Client: The target is a NUDIX hydrolase from Tetrasphera. The site spans a helix, the loop leading into it and a nearby strand.

Target sequence: MPIPDFVLRLREKVGNDLLPMTGATGVIRDADGRILLGFRSDSQDWALPSGIIEPFEEPAVALAREVEEETGIVARIDALVAISATPEVNYPNGDRAAYIDFTFTGTALSGEPYPADGENVEVGWFALDDLPPLRESSVFRLEKALSYDGTTWFAEHPTARPLAKPPTAQPATGRGSAYSAEGD

Starting minibinder, 68 residues: MSAADRLFAAILRRYASREDPDSPQGRIFALAGRELIAAGASREELAERLSRLASTWRGPEDFSPLLR

Predicted starting complex, target first:
Amino acid sequence: MPIPDFVLRLREKVGNDLLPMTGATGVIRDADGRILLGFRSDSQDWALPSGIIEPFEEPAVALAREVEEETGIVARIDALVAISATPEVNYPNGDRAAYIDFTFTGTALSGEPYPADGENVEVGWFALDDLPPLRESSVFRLEKALSYDGTTWFAEHPTARPLAKPPTAQPATGRGSAYSAEGD
Amino acid sequence: MSAADRLFAAILRRYASREDPDSPQGRIFALAGRELIAAGASREELAERLSRLASTWRGPEDFSPLLR
């Protein structure tokens, strides 16, 4: 993807140092349930469409914009299915980044896919039973979209456990995020 | 349980012997098979398409012997 102006300005001050970034990734389906994928010019692999969220931009708006810019597909964004952190991303130019990714599902409304902005060599629709090999982050995000049941996925602390309930019932809580190893 | 459901169960057992069914890849494989069944795929289509998907992700795989 082209480097956004705000990132270029930051890089003028910090060089290649690690930057925290936000990105949006889309699992966009057509009427037949096929998945939109692009063959990345830079990494030479198939991946889900994704892009950097600009300052002051809403994440779903950013995703819809990036999908259209990269593929020509106009999509409705339907649900936030996962929030996750990436490992360190190292770009060929030496830039380092760490993303918080917002993974959405969406529905194609119009357009035929093509490599609209040079981010991809090829863009196309793939049936779920005919997927090409995907990079590991795309496999993870695709699985979260396909498993989505109305609840956004996020990683939980691995030792969280339900609390015992008194007879006057309170919901058990086994929940994620910033919870200590001993905390329930 | 339909003949397609029985074949799919056998395919899943074969798949799980070589790939963790709870991995993201394993879950996608199972979801792909369920979508094919819901779309009315024949037993032959199910075996062929899932063999292709497994082969793409893991190396050569052929579920057609399970049609017997």
């Amino acid at each position: 993807m082209p480097i956004p102006d705000f990132v270029l300005r930051l890089r003028e001050k910090v060089g290649n140092d690690l930057l925290p970034m936000t990105g949006a990734t889309g699992v966009i389906r057509d009427a037949d349930g096929r998945i939109l994928l692009g063959f990345r010019s830079d990494s030479q692999d198939w991946a889900l469409p994704s892009g950097i969220i600009e300052p002051f931009e809403e994440p779903a708006v950013a995703l819809a914009r990036e999908v259209e810019e990269e593929t020509g597909i106009v999509a409705r964004i339907d649900a936030l299915v996962a929030i996750s952190a990436t490992p360190e991303v190292n770009y060929p130019n030496g830039d380092r980044a760490a993303y918080i990714d917002f993974t959405f599902t969406g529905t194609a409304l119009s357009g035929e896919p093509y490599p609209a902005d040079g981010e991809n060599v090829e863009v196309g629709w793939f049936a779920l039973d005919d997927l090409p090999p995907l990079r590991e982050s795309s496999v993870f995000r695709l699985e979260k979209a396909l498993s989505y049941d109305g609840t956004t996925w996020f990683a939980e602390h691995p030792t969280a456990r339900p609390l015992a309930k008194p007879p006057t019932a309170q919901p058990a809580t086994g929940r994620g995020s910033a919870y200590s190893a001993e905390g329930d | 349980m339909s003949a397609a459901d029985r074949l799919f169960a056998a395919i899943l057992r074969r798949y799980a012997s070589r790939e963790d069914p709870d991995s993201p890849q394993g879950r996608i494989f199972a979801l792909a098979g369920r979508e094919l069944i819901a779309a009315g795929a024949s037993r032959e289509e199910l075996a062929e398409r899932l063999s292709r998907l497994a082969s793409t992700w893991r190396g050569p795989e052929d579920f057609s012997p399970l049609l017997r």

How do they meet?

Consultant: All structures and binding effects here come from computation rather than measurement. The binder's second helix lays P24, Q25, R27, I28 and L31 along the target helix, while A32, E35 and L36 reach the loop and strand. Its third helix meets the loop through R49, L53, T56 and W57. Each step modifies the running best, initially this design.

Client: Is binding up, down or flat after T56F?

Consultant: Far down, in the prediction. T56, in the third helix, rests against target P132 and P133, and with phenylalanine no reliable bound arrangement emerges. Those rigid prolines may leave too little room for an aromatic ring. T56 stays.

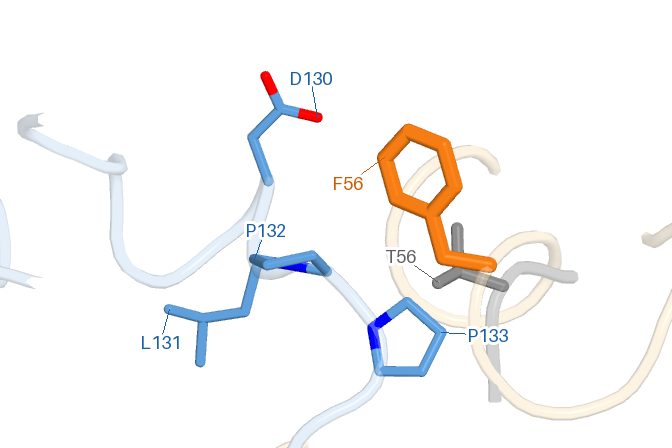
T56F beside target D130, L131, P132 and P133, with the old side chain gray, the new one orange and target residues blue. Here and below, any dashes link polar atoms that lie close in one sampled model; only those that persist from model to model count as bonds in the text.

Client: Does I28L compromise binding relative to the running best?

Consultant: Yes, it is predicted to. Binder I28 nestles among target V139, L142, E143 and L146, whereas the leucine variant cannot be placed with confidence. Leucine is equally large but branches differently, so this mostly hydrophobic patch seems sensitive to shape. I28 stays.

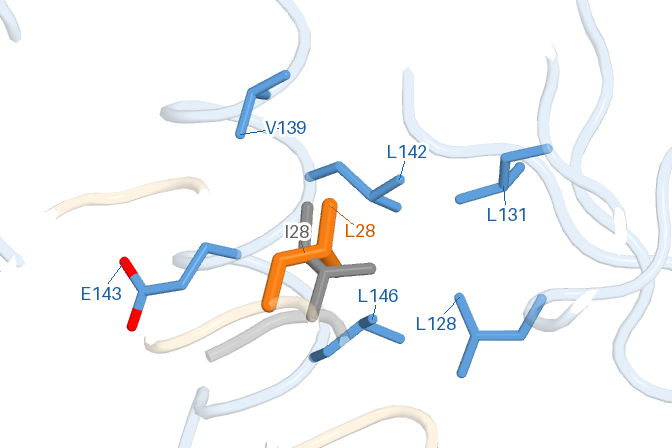
I28L among target L128, L131, V139, L142, E143 and L146.

Client: Tighter or looser after R49Q?

Consultant: Much looser, as modelled. From the third helix, R49 lies against target D129 and forms a salt bridge with it. Glutamine is shorter and neutral, and the variant's docking is uncertain, plausibly because that charge pairing is gone. R49 is kept.

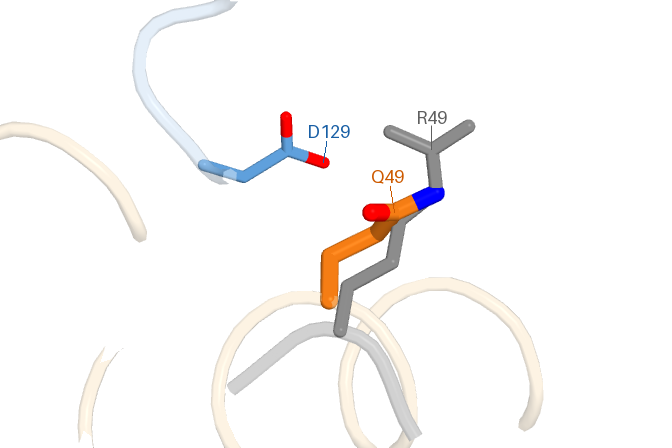
R49Q beside target D129.

Client: Assess whether P24V with Q25M damages binding.

Consultant: It does; predicted binding suffers badly. Binder P24 touches target V139 and E143, and Q25 also touches V139. The double variant has no dependable pose. Removing proline's rigid ring might alter the start of the second helix, but the two substitutions cannot be judged separately. Both are dropped.

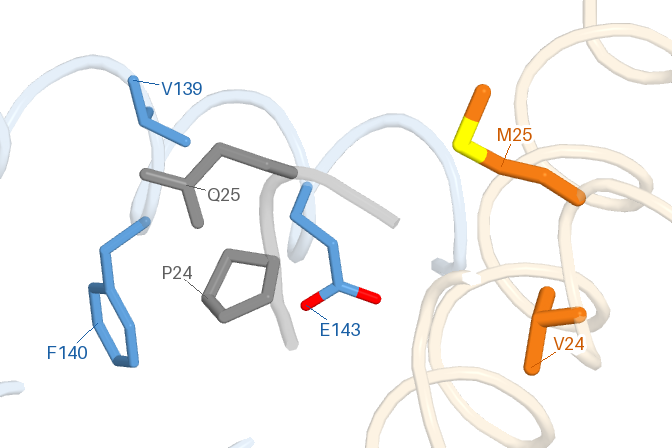
P24V and Q25M, laid onto the earlier design's pose, near target V139, F140 and E143.

Client: Up, down or flat with A32G and L36V together?

Consultant: Computed binding is sharply down. Binder A32 sits against target L128 and D129, and L36 against D129; afterwards, the binder's placement is unclear. Both substitutions remove packing surface and are less favorable in a helix, so either could be responsible. Neither is kept.

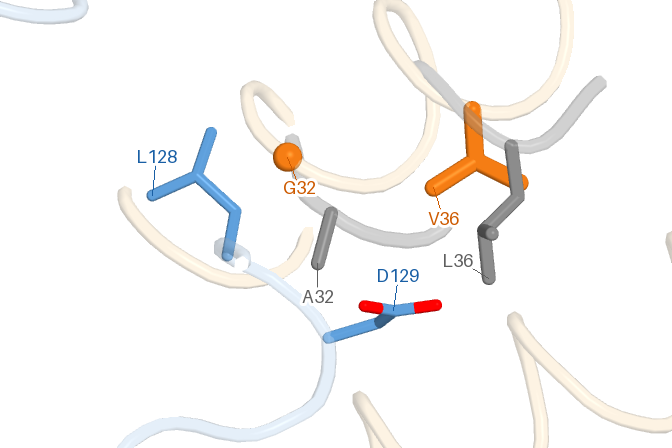
A32G and L36V beside target L128 and D129.

Client: Does F8L compromise binding?

Consultant: No, it's a predicted improvement. Position 8 lies in the first helix, where neither side chain keeps a contact with the target. Elsewhere, binder P24 gains contact with target F140, while R49 loses its packing against target D129. These shifts don't clearly explain the gain, which may arise within the binder's fold. F8L joins the running best.

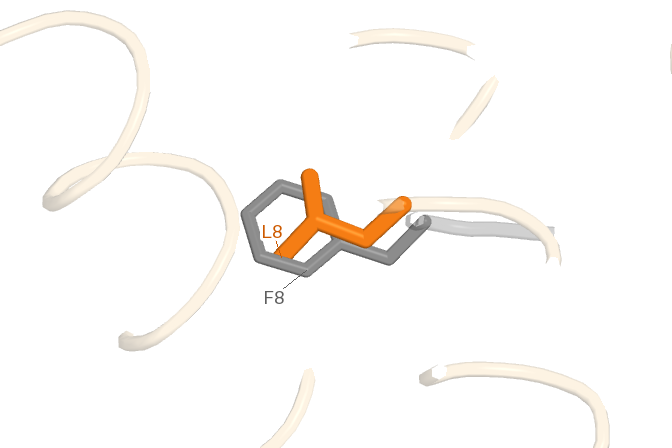
F8L, with no target residue close enough to draw.

Client: Tighter or looser after A32L?

Consultant: Much looser, by prediction. Alanine's methyl group fits against target L128 and D129, and leucine leaves no trustworthy complex. Crowding is a reasonable inference, although the earlier step containing glycine gives no support for going smaller. A32 stays.

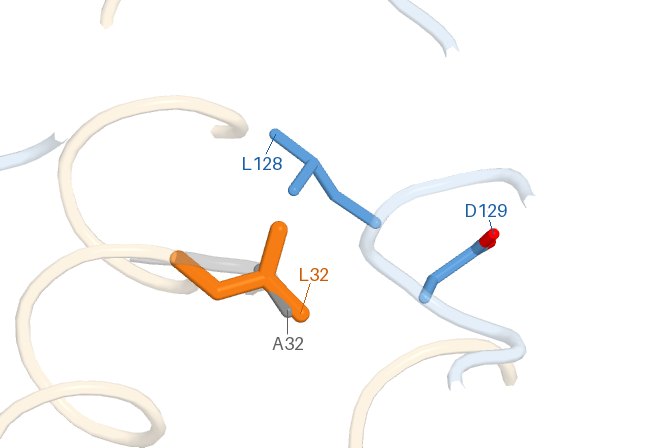
A32L next to target L128 and D129.

Client: Assess whether Q25R with L31F damages binding.

Consultant: It doesn't; modelled binding improves. Binder R25 keeps glutamine's contact with target V139 and adds a salt bridge to E136. Further along the second helix, F31 keeps leucine's contact with target L146 and extends to S147. Binder R49 also packs against target D129 again. A complementary charge and a broader nonpolar surface could each help, but neither can take the credit alone. Both enter the running best.

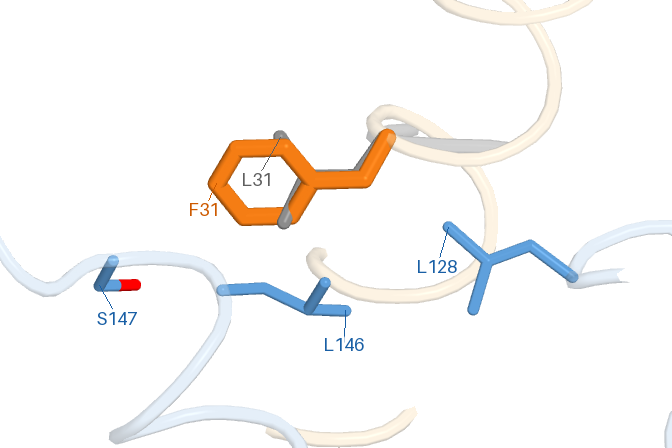
L31F beside target L128, L146 and S147.

Client: Is binding up, down or flat after A16S?

Consultant: Up, as computed. This adds a hydroxyl group in the first helix, but neither alanine nor serine consistently touches the target, so the contacts leave the gain unexplained. A16S is carried forward alongside F8L, Q25R and L31F.

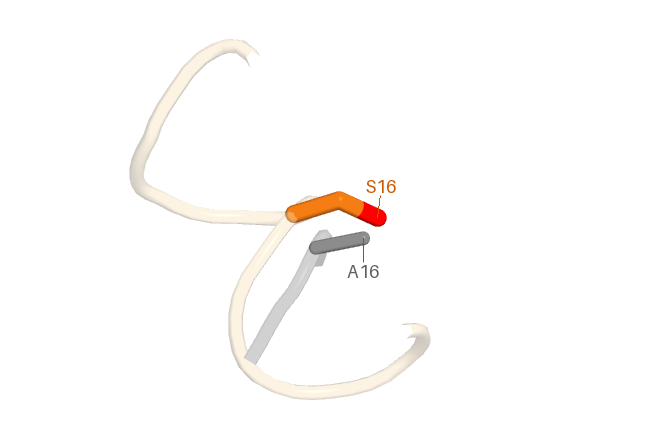
A16S, with no target residue near enough to show.

Client: Does R58P compromise binding relative to the running best?

Consultant: Yes, severely, in the prediction. Neither residue at this binder loop position holds a target contact, but neighboring W57 loses a hydrogen bond that it makes to the backbone of target L131 in the running best. Proline restricts the backbone and may shift the tryptophan. R58 stays.

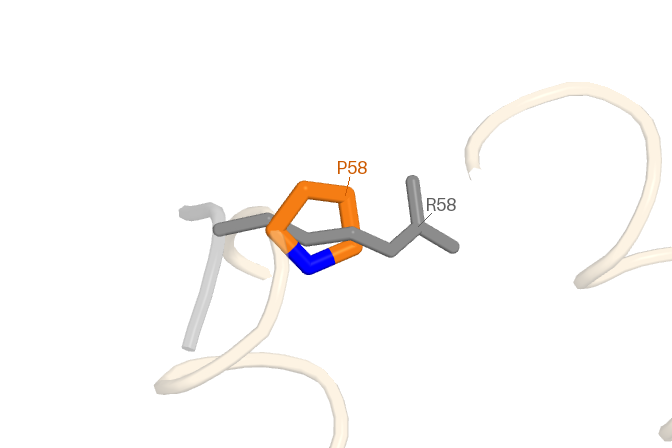
R58P, with no target residue within drawing distance.

Client: Tighter or looser with R25D and E35R?

Consultant: The prediction is far looser. Binder R25 pairs with target E136, touches V139 and hydrogen-bonds to the L134 backbone. Binder E35 pairs with target R29 and touches L128. With both charges reversed, no convincing pose remains. Each new side chain would face a like charge, so repulsion is plausible, though their separate costs are unknown. Both are discarded.

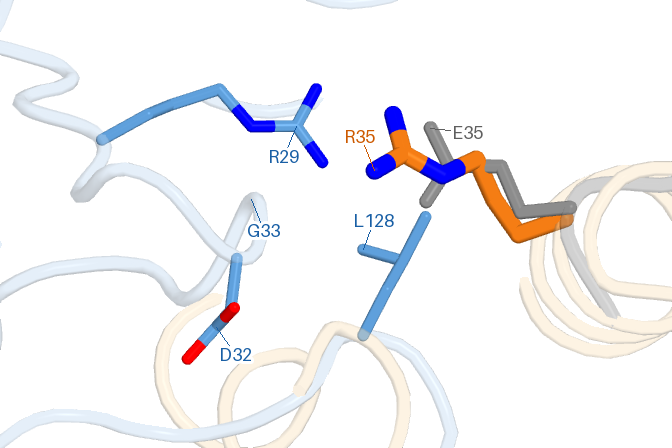
E35R, laid onto the earlier design's pose, near target R29, D32, G33 and L128.

Client: Assess whether R27S with R49N damages binding.

Consultant: It does; computed binding suffers greatly. Binder R27 makes a salt bridge to target E143 and a hydrogen bond to S147. Serine gives up both, though it still touches E143 and hydrogen-bonds to it. Binder N49 only grazes target D129, without arginine's salt bridge, and W57 loses its bond to the target L131 backbone. Short neutral groups seem poor partners for these acids, consistent with R49Q, but R27S is not isolated here. Both arginines stay.

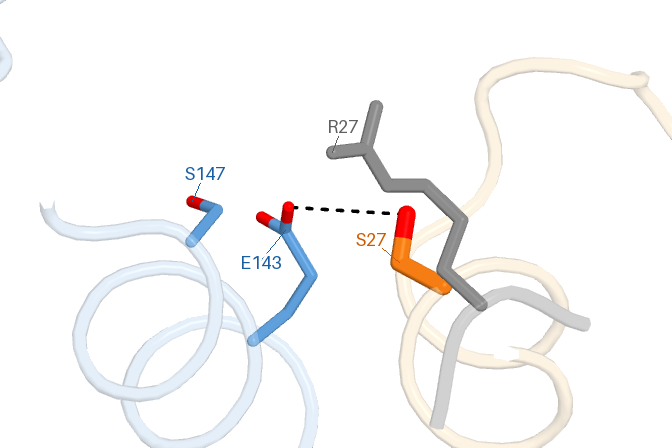
R27S beside target E143 and S147.

Client: Up, down or flat after L53H?

Consultant: Steeply down, as modelled. L53, in the third helix, lies against target D129 and L131. Histidine keeps those contacts and adds a hydrogen bond to the target L128 backbone, so the contacts alone don't explain the drop. Burying a polar ring may cost more than that bond returns. L53 stays.

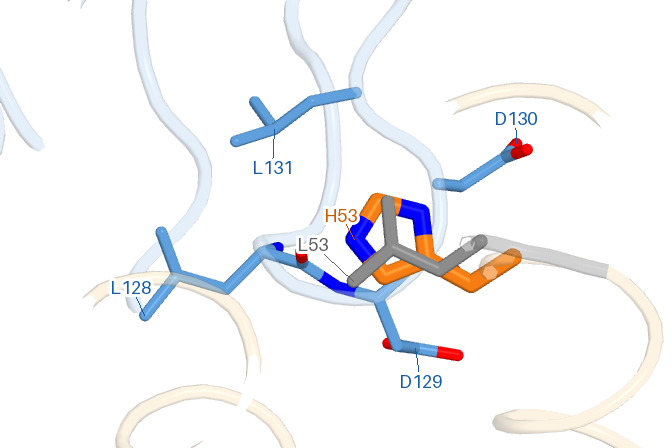
L53H among target L128, D129, D130 and L131.

Client: Do P24H and W57V together compromise binding?

Consultant: Yes, they are predicted to. Binder H24 trades proline's contact with target V139 for F140, still touches E143 and now hydrogen-bonds to it. Binder W57 rests on target L131 and hydrogen-bonds to the backbone of L131 and P132, while valine makes no lasting contact. Binder T56 also comes away from target P132 and P133. Losing that hold on the loop probably outweighs the new bond, although the substitutions are not separated. Neither is kept.

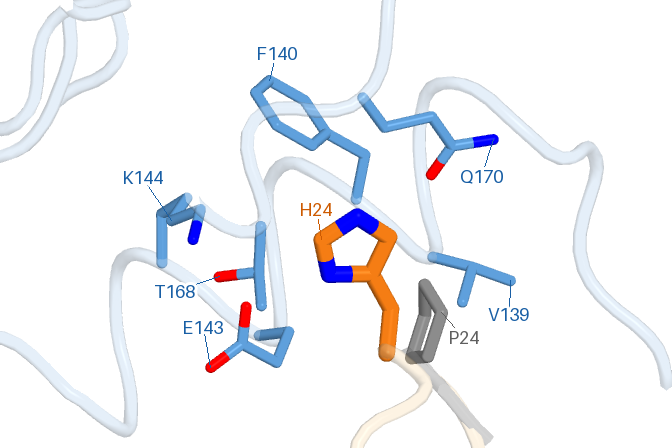
P24H, with the old binder laid onto the new pose, near target V139, F140, E143 and K144.

Client: Tighter or looser after L36I?

Consultant: Looser, by computation. Both side chains reach from the second helix to target D129, so the contacts offer no explanation. Isoleucine branches next to the backbone, like the valine tried earlier, and that shape may suit this helical position less well. L36 stays.

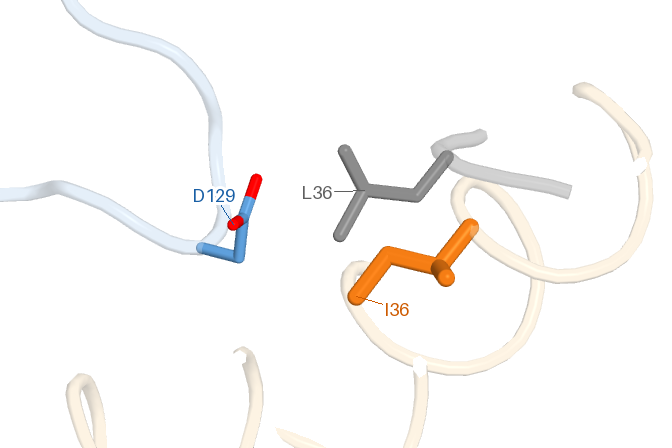
L36I next to target D129.

Client: Assess whether L53M damages binding.

Consultant: It does; expected binding suffers. Methionine keeps leucine's contact with target D129 but loses L131. Binder T56 parts from target P132, and W57 loses its bonds to the target backbone at L131 and P132. Taken with the histidine result, this suggests that leucine's compact, nonpolar shape helps seat the third helix on the loop. L53 is retained.

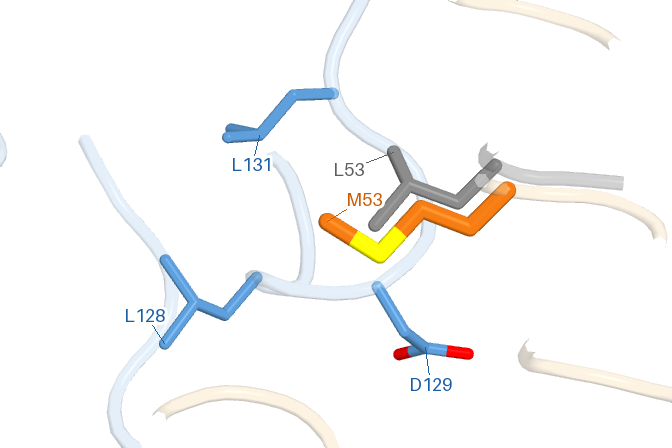
L53M beside target L128, D129 and L131.

Client: Is binding up, down or flat after E35L?

Consultant: Predicted binding is far down. E35, in the second helix, forms a salt bridge with target R29 and leans on L128; the leucine variant has no well-defined placement. Leucine could offer packing but cannot pair with arginine, so the negative charge appears important, which also fits the step containing E35R. E35 stays.

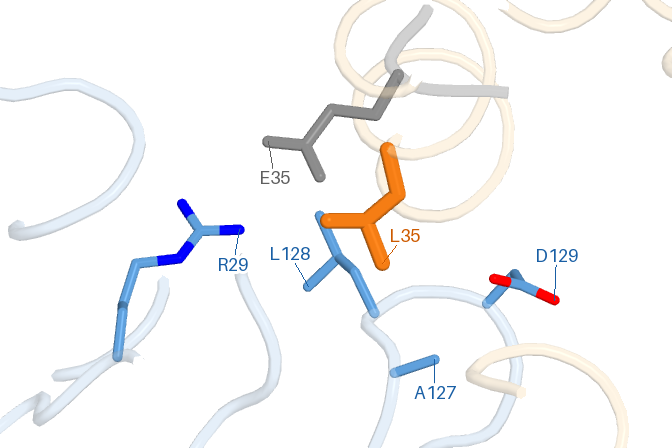
E35L, laid onto the earlier design's pose, near target R29, A127, L128 and D129.

Client: Which design comes out best overall?

Consultant: The one carrying F8L, A16S, Q25R and L31F. Its predicted binding is far better than the starting design's, and its interface is modelled with confidence.

Final sequence: MSAADRLLAAILRRYSSREDPDSPRGRIFAFAGRELIAAGASREELAERLSRLASTWRGPEDFSPLLR

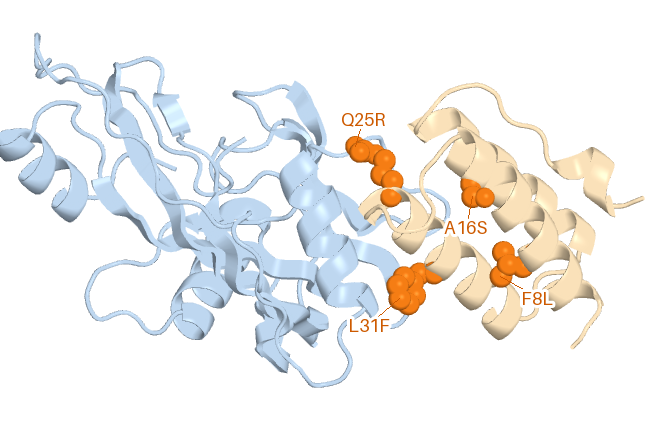
The whole final complex, with the target pale blue, the binder pale orange and side chains that differ from the start as orange spheres.

Client: What does this target want from a binder?

Consultant: The predictions favor closely fitted nonpolar side chains flanked by complementary charges. On the target helix, that means binder I28 against V139, L142 and L146, with P24 nearby and R27 paired with target E143. They also favor binder R25 facing target E136 and F31 over L146 and S147, though those two are supported only as a pair.

Along the target loop and strand, they favor a small alanine at binder position 32, leucines at 36 and 53, an acid at 35 for target R29 and an arginine at 49 for target D129. Binder T56 suits the target's prolines, and W57 reaches the loop's backbone. Away from the interface, L8 and S16 help for reasons the contacts don't reveal.

The predictions argue against removing or reversing the paired charges, adding bulk at 32 or 56, making 53 polar, or putting proline just after W57. Even conservative substitutions at 28, 36 and 53 weaken computed binding, so a side chain's shape there appears to matter along with its hydrophobicity.